# Minibinder design against a cupin domain-containing protein

The target was a cupin domain-containing protein from Aminiphilus.

Target sequence: MPFISWNELPEREVTKGFHARMVHGEKATHSLWRIEEGSVLKLHSHPHEQFTYVLEGALELDVEGEVRVLRPGEGAYIPSDTPHMGKALRPCLVMDFFAPVREDYRDAERPR

Starting binder sequence: SEEEDENFDPEYYEQFLEEYSEEELENVKEMLKRKARRTKSPRKRRWYRRLAQVVKDFMERRRR

Structure prediction before any mutation:
């Protein structure tokens, strides 16, 4: 089925204060994040390149030491293996795109 | 280059580390060291090194 309704997808807390709905394609993952105010995304990196866009709220994002507060309509491109961290200054709704597929997220969703 | 060092604020980063476990701090420290060795950007290399030192110093203080 090629059509997506985010409201009909399950939401799970991936890490403290970060709630995601996920769609996994053949080569990419889309995720919609609902982030509680004050939640911290700990410094990390991953091999997946990432586009992040704020749909609601205010997200402070640090990409290799460059710090910005992103508001609705603003985003960032995070290349492969690039350390980043962040903090939700308000309740946020954020759209992420990853390539390749976030198999780690998909594996965490599967029954054993 | 020294002026770039003066723009680095350890206290900004330390505020976030309280939520990290010791395993997470160790993993982050090692990632930062690895990136420092591999980056071709002198500015990014310095950022990686200084942040790794902030994490190391924080871990040492937490141990007592």
């Amino acid at each position: 089925m090629p059509f997506i309704s985010w409201n009909e997808l399950p939401e799970r807390e991936v890490t403290k204060g970060f709630h995601a709905r996920m769609v996994h394609g053949e080569k990419a993952t889309h995720s919609l994040w609902r982030i509680e105010e004050g939640s911290v995304l700990k410094l990390h990196s991953h091999p997946h390149e990432q586009f992040t866009y704020v749909l609601e709220g205010a997200l402070e994002l640090d990409v290799e030491g460059e710090v910005r507060v992103l508001r609705p309509g603003e985003g960032a491109y995070i290349p492969s293996d690039t350390p980043h961290m962040g903090k939700a200054l308000r309740p946020c709704l954020v759209m992420d795109f990853f390539a390749p597929v976030r198999e780690d997220y998909r594996d965490a969703e599967r029954p054993r | 280059s020294e002026e770039e060092d003066e723009n680095f604020d350890p206290e900004y980063y330390e505020q976030f580390l309280e939520e990290y476990s010791e395993e997470e701090l160790e993993n982050v420290k090692e990632m930062l060291k690895r990136k420092a060795r591999r980056t071709k950007s002198p500015r990014k290399r310095r950022w990686y090194r200084r942040l790794a030192q902030v994490v190391k110093d924080f871990m040492e203080r937490r141990r007592r």

All structures and outcomes described here were computed, so they reflect predictions rather than measured binding.

## 1. Tyr13→Arg + Lys44→Arg

In the starting design, the first baseline, binder Tyr13 hydrogen-bonded to target Asp62 and lay against target Met85, while binder Lys44 formed a salt bridge with target Glu64. The calculation strongly disfavored replacing both with arginine.

No reliable bound arrangement emerged. Arginine preserves the charge at position 44, which makes the lost aromatic ring at position 13 the likelier cause, although the substitutions were not tested separately.

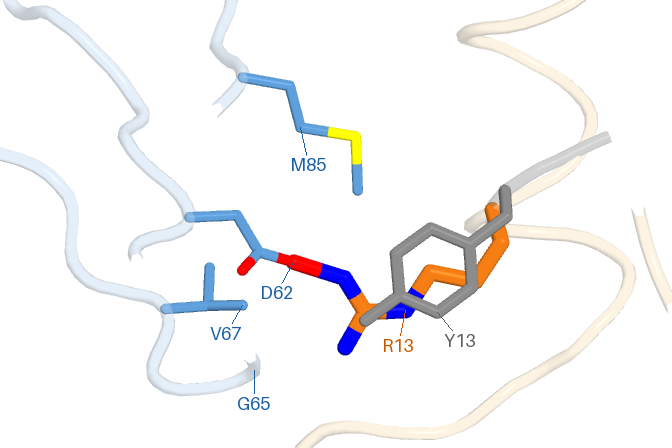
Binder Tyr13→Arg near target Asp62, Gly65, Val67 and Met85, with the old side chain in gray, the new one in orange and target residues in blue. In every panel, a dashed line is a polar contact in that particular model; some don't hold up in repeat predictions, and the text doesn't count them.

## 2. Tyr48→Trp

Tyr48, in the binder's fourth helix, hydrogen-bonded to target Glu64 and rested against both that residue and Pro83. With tryptophan here, the candidate was much less likely to bind, by the model.

Trp48 still touched both target residues, but the hydrogen bond disappeared and neighboring binder Trp47 lost contact with Glu64. The larger ring may have crowded this part of the interface.

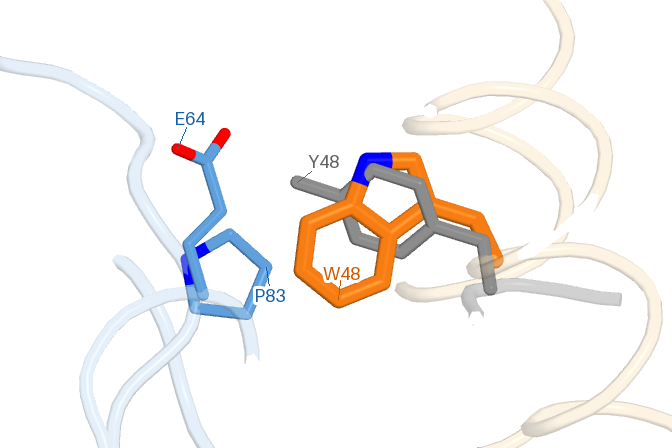
Binder Tyr48→Trp beside target Glu64 and Pro83.

## 3. Asn27→Asp

Asn27, in the binder's third helix, had no persistent contact with the target. The calculation was indifferent to this substitution, and the baseline stayed.

Asp27 also remained clear of the target, which probably explains why the added negative charge mattered so little.

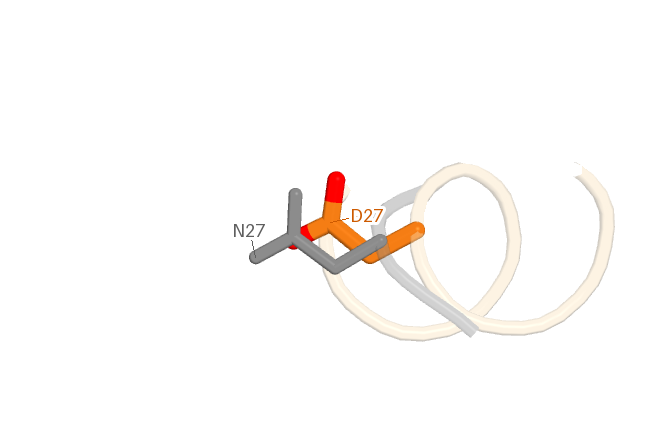
Binder Asn27→Asp, with no target residue near enough to be shown.

## 4. Tyr12→Gln + Tyr20→Phe

Tyr12, in the binder's second helix, hydrogen-bonded to target Glu60 and contacted both Glu60 and Val67. Binder Tyr20, in the following loop, leaned on target Lys42 and hydrogen-bonded to the backbone of target Leu43. This pair was heavily disfavored by the calculation.

The model could not place the candidate with confidence. Glutamine can form hydrogen bonds but lacks a broad ring, while phenylalanine keeps the ring without the hydroxyl. From this candidate alone, either loss could have been responsible.

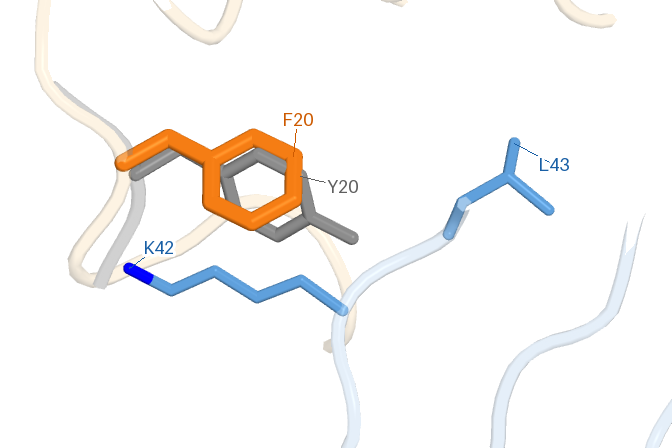
Binder Tyr20→Phe near target Lys42 and Leu43, with the candidate overlaid on the baseline's pose.

## 5. Tyr20→Phe

This candidate changed only binder Tyr20, removing the hydroxyl that bonded to the target's Leu43 backbone. By the model, it was about as likely to bind as the baseline, and it was not adopted.

Phe20 lay against target Lys42 and Leu43. Among several nearby shifts, binder Phe16 gained a backbone-to-backbone hydrogen bond with Leu43, while binder Glu19 lost its bond to Lys42. The hydroxyl thus appeared dispensable, pointing to Tyr12→Gln as the main problem in candidate 4.

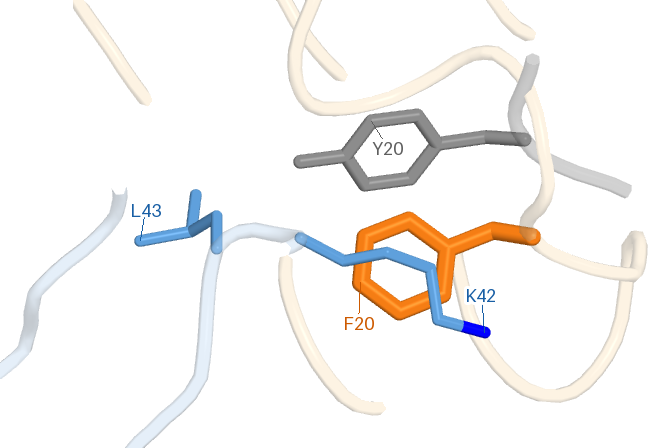
Binder Tyr20→Phe beside target Lys42 and Leu43.

## 6. Leu32→Glu

Leu32, in the binder's third helix, made a nonpolar contact with target Leu43. Glutamate at this position was sharply disfavored by the calculation.

The prediction gave no dependable complex. Burying a carboxylate beside leucine would strip away its water without offering a partner, and the charge may also have disturbed the binder's own packing.

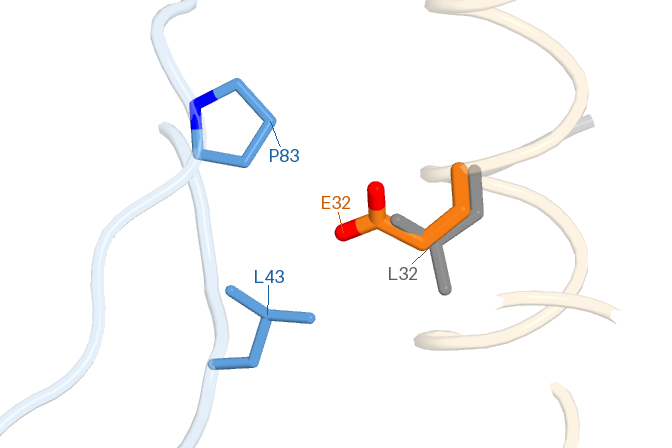
Binder Leu32→Glu near target Leu43 and Pro83, with the candidate superimposed on the baseline's pose.

## 7. Glu24→Trp

Glu24, in the binder's third helix, lay alongside target Lys42 and formed a salt bridge with it. Tryptophan left the predicted likelihood of binding essentially unchanged, so the baseline was retained.

Trp24 kept the contact with Lys42 without the charge pairing. Binder Phe16 and Leu17 gained interactions with target Leu43, while binder Met31 lost its own. The salt bridge seemed replaceable, perhaps because an aromatic ring also suits lysine's long side chain.

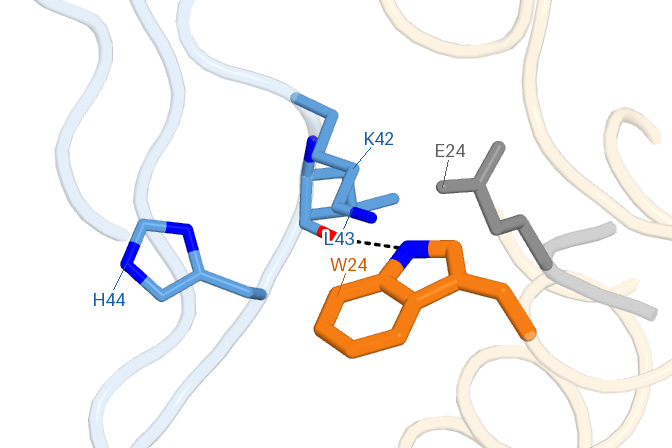
Binder Glu24→Trp near target Lys42, Leu43 and His44.

## 8. Tyr12→Val + Tyr20→Gln

These substitutions replaced the binder tyrosines that met target Glu60 and Val67 (Tyr12) and target Lys42 and Leu43 (Tyr20). The model rated the candidate far less likely to bind.

Its position on the target was uncertain. Valine is short and cannot supply tyrosine's hydrogen bond to Glu60, so the result fitted a need for Tyr12. Polar glutamine at position 20 could have contributed too.

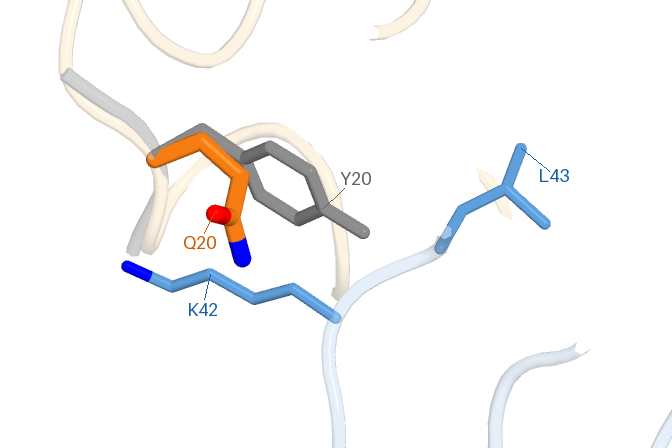
Binder Tyr20→Gln near target Lys42 and Leu43, with the candidate placed in the baseline's pose.

## 9. Tyr20→His + Trp47→Arg

Binder Tyr20 contacted target Lys42 and Leu43, while Trp47, in the fourth helix, covered target Glu64 and Gly65. Together, the substitutions were strongly disfavored by the calculation.

No trustworthy binding arrangement was found. Arginine might have paired with the target's nearby acidic residues, but it lacks tryptophan's broad ring system for covering a glycine. Histidine also made position 20 more polar, and the two effects could not be separated.

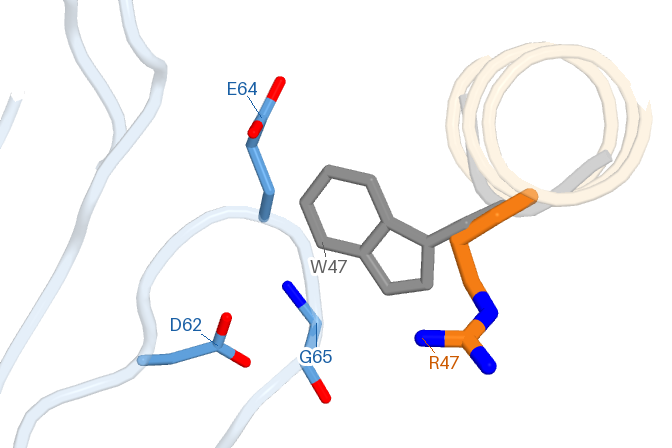
Binder Trp47→Arg near target Asp62, Glu64 and Gly65, with the candidate overlaid on the baseline's pose.

## 10. Glu19→Asp + Lys33→Glu

Binder loop residue Glu19 made a backbone hydrogen bond to target Lys42, whereas Lys33, in the third helix, had no lasting target contact. The calculation favored this candidate, which became the baseline.

Asp19 only grazed Lys42, and Glu33 stayed off the target. Binder Phe16 gained a backbone bond with target Leu43 and contact with Gly86 while leaving Lys87. Binder Leu17 reached Leu43 as Met31 withdrew from it, and the Glu24 salt bridge was lost. Similar shifts had brought no benefit in candidate 7, so the contacts did not explain the gain, and neither substitution could be credited alone.

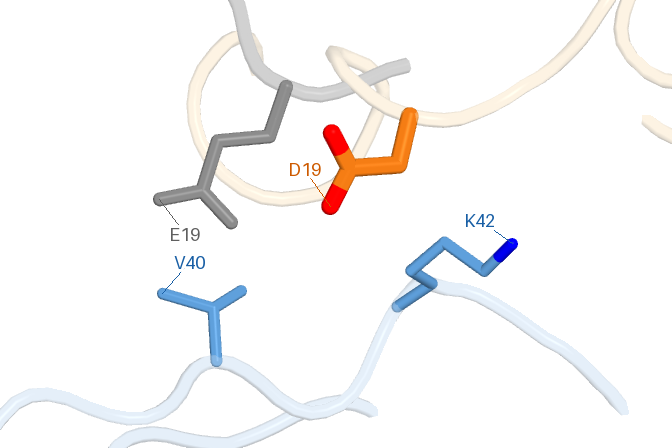
Binder Glu19→Asp near target Val40 and Lys42.

## 11. Tyr20→Met

In the new baseline, binder Tyr20 touched target Lys42 and Leu43 and still hydrogen-bonded to the Leu43 backbone. Methionine made the design more likely to bind, by the model, and was carried forward.

Met20 kept only the Lys42 contact, while binder Glu24 regained its salt bridge to that lysine. Since phenylalanine had been neutral, removing the hydroxyl probably did not account for the gain. A slimmer, flexible nonpolar chain may have fitted better around Lys42.

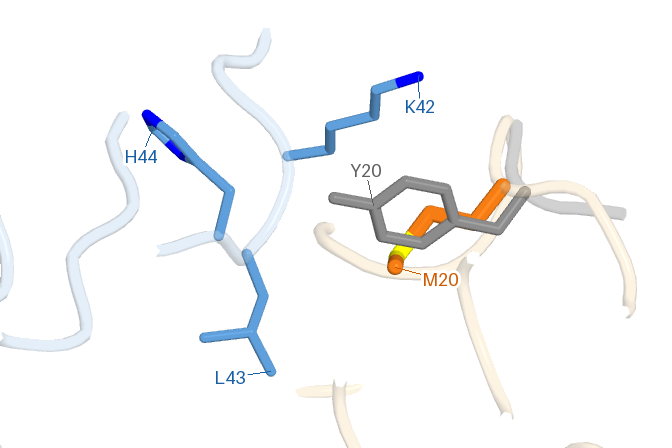
Binder Tyr20→Met near target Lys42, Leu43 and His44.

## 12. Tyr48→Met

Binder Tyr48 still hydrogen-bonded to target Glu64 and contacted Glu64 and Pro83. The calculation neither favored nor disfavored methionine, and tyrosine was kept.

Met48 touched Glu64 without the hydrogen bond. Binder Trp47 picked up the Pro83 contact, while binder Lys44 no longer lay against Glu64. The bond therefore seemed optional, suggesting that tryptophan's bulk or shape had been the difficulty in candidate 2.

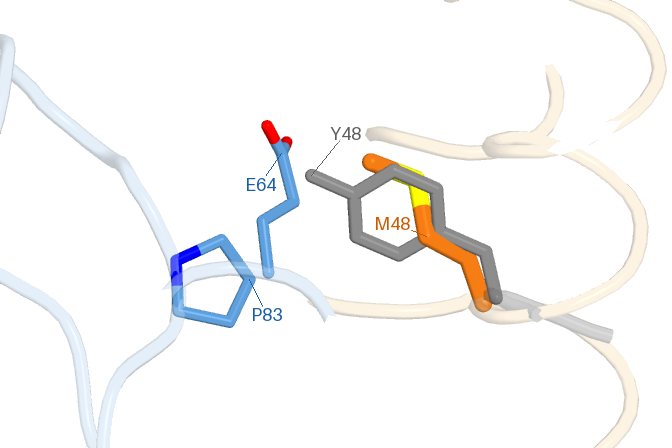
Binder Tyr48→Met beside target Glu64 and Pro83.

## 13. Leu17→Val + Leu32→Val

Leu17, in the binder's second helix, rested on target Leu43, while binder Leu32 by now only brushed target Leu43 and Pro83. The double substitution was favored by the calculation and became the baseline.

Val17 maintained its contact with Leu43, and Val32 touched it only lightly. Binder Asp19 gained a backbone hydrogen bond to target Lys42, binder Met20 reached Leu43, and binder Met31 met target His44. Smaller side chains that remained nonpolar may have let the binder settle closer to this target loop, though neither valine was tested alone.

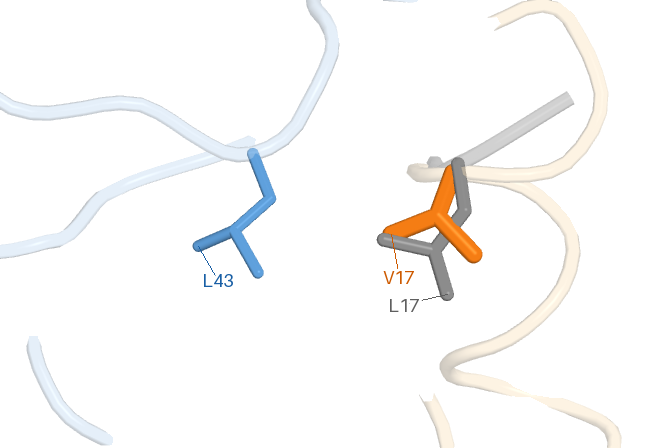
Binder Leu17→Val beside target Leu43.

## 14. Tyr13→Trp + Trp47→Tyr

Binder Tyr13 hydrogen-bonded to target Asp62 and touched Met85, and binder Trp47 now spanned target Glu64, Gly65 and Met85. Swapping their ring types produced a candidate much less likely to bind, by the model.

Trp13 made no sustained target contact. Tyr47 hydrogen-bonded to Asp62 and retained Glu64 and Gly65, while binder Leu51 reached Met85. Elsewhere, the binder lost its Glu24 salt bridge and Val28's contact with target Leu43. The new interactions apparently could not compensate, although either substitution might have caused the decline.

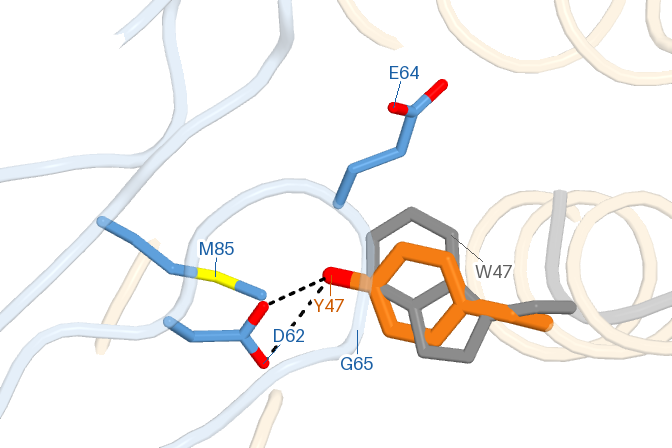
Binder Trp47→Tyr near target Asp62, Glu64, Gly65 and Met85.

## 15. Tyr13→Trp + Gln15→Leu

Here the replacement of binder Tyr13, the partner of target Asp62 and Met85, was paired with a change at binder Gln15, which skimmed target Val40 and Lys87. The calculation strongly disfavored the combination.

Trp13 again failed to engage, and Leu15 only grazed Val40. Binder Asp19 and Glu24 lost their polar interactions with target Lys42. Tyr13→Trp was the likeliest cause, being shared with candidate 14, perhaps because the larger ring could not fit where tyrosine had.

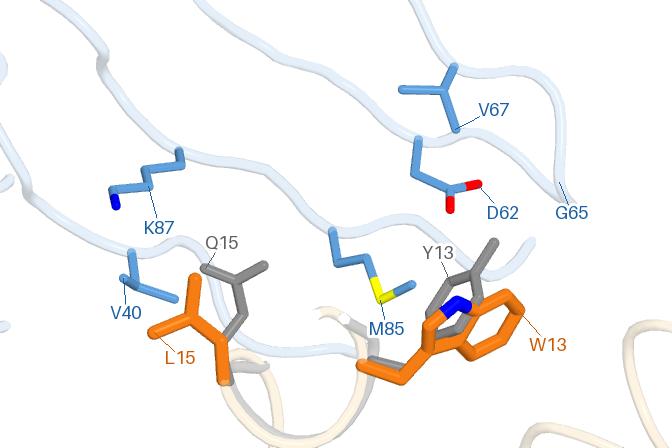
Binder Tyr13→Trp + Gln15→Leu near target Val40, Asp62, Val67, Met85 and Lys87.

## 16. Trp47→Thr

This candidate changed only binder Trp47, which covered target Glu64, Gly65 and Met85. By the model, it was less likely to bind, and the baseline stood.

Thr47 scarcely reached Glu64 and Gly65. The binder also lost its Glu24 salt bridge and Leu51's contact with target Leu43. Threonine was probably too small to cover the surface that the tryptophan ring had occupied.

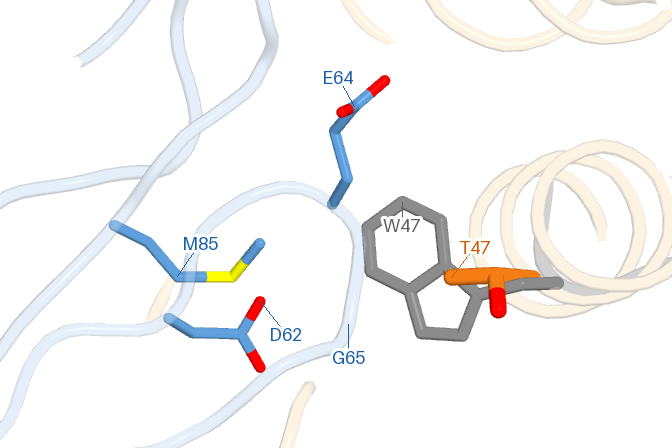
Binder Trp47→Thr near target Asp62, Glu64, Gly65 and Met85.

## Final design and target preferences

The best design was candidate 13, which carried Leu17→Val + Glu19→Asp + Tyr20→Met + Leu32→Val + Lys33→Glu. Its interface was confidently predicted, and the calculation favored it strongly over the start.

Final binder sequence: SEEEDENFDPEYYEQFVEDMSEEELENVKEMVERKARRTKSPRKRRWYRRLAQVVKDFMERRRR

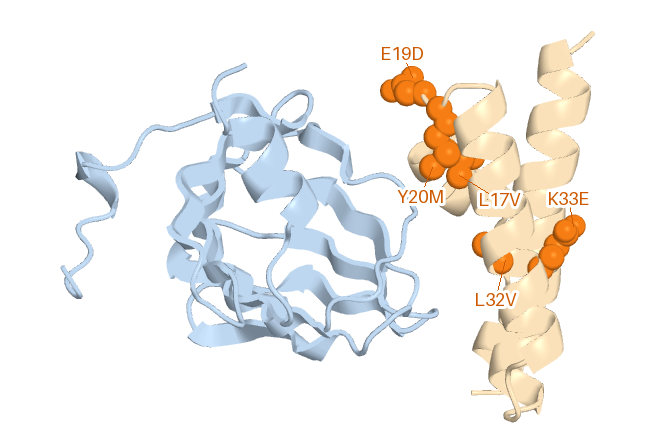
The final complex, with the target in pale blue, the binder in pale orange and side chains that differ from the start as orange spheres.

The predictions favored keeping binder Tyr12 and Tyr13, which hydrogen-bonded to Glu60 and Asp62 on a target strand. Every candidate that replaced either was strongly disfavored, though each included a second substitution. The large ring of binder Trp47 was preferred over threonine for covering target Glu64, Gly65 and Met85. Beside it, position 48 accepted tyrosine or methionine.

Around the target's Lys42–Leu43 loop, the predictions favored modestly sized nonpolar side chains: methionine at binder position 20 and, as a pair, valines at 17 and 32. Binder Val28, Met31 and Leu51 also contacted Leu43. Binder Phe16 bonded to the Leu43 backbone and covered target Val40, Met85 and Gly86, while binder Lys35 bonded to the target's Asp81 backbone and binder Lys44 paired with Glu64. None of these six was varied alone. Asp19 and Glu33 were favored together for unclear reasons, and binder positions 24 and 27 tolerated the changes tried.

The predictions argued against a negative charge at binder position 32, tryptophan at 48, a small side chain at 47, and replacing either tyrosine at 12 or 13.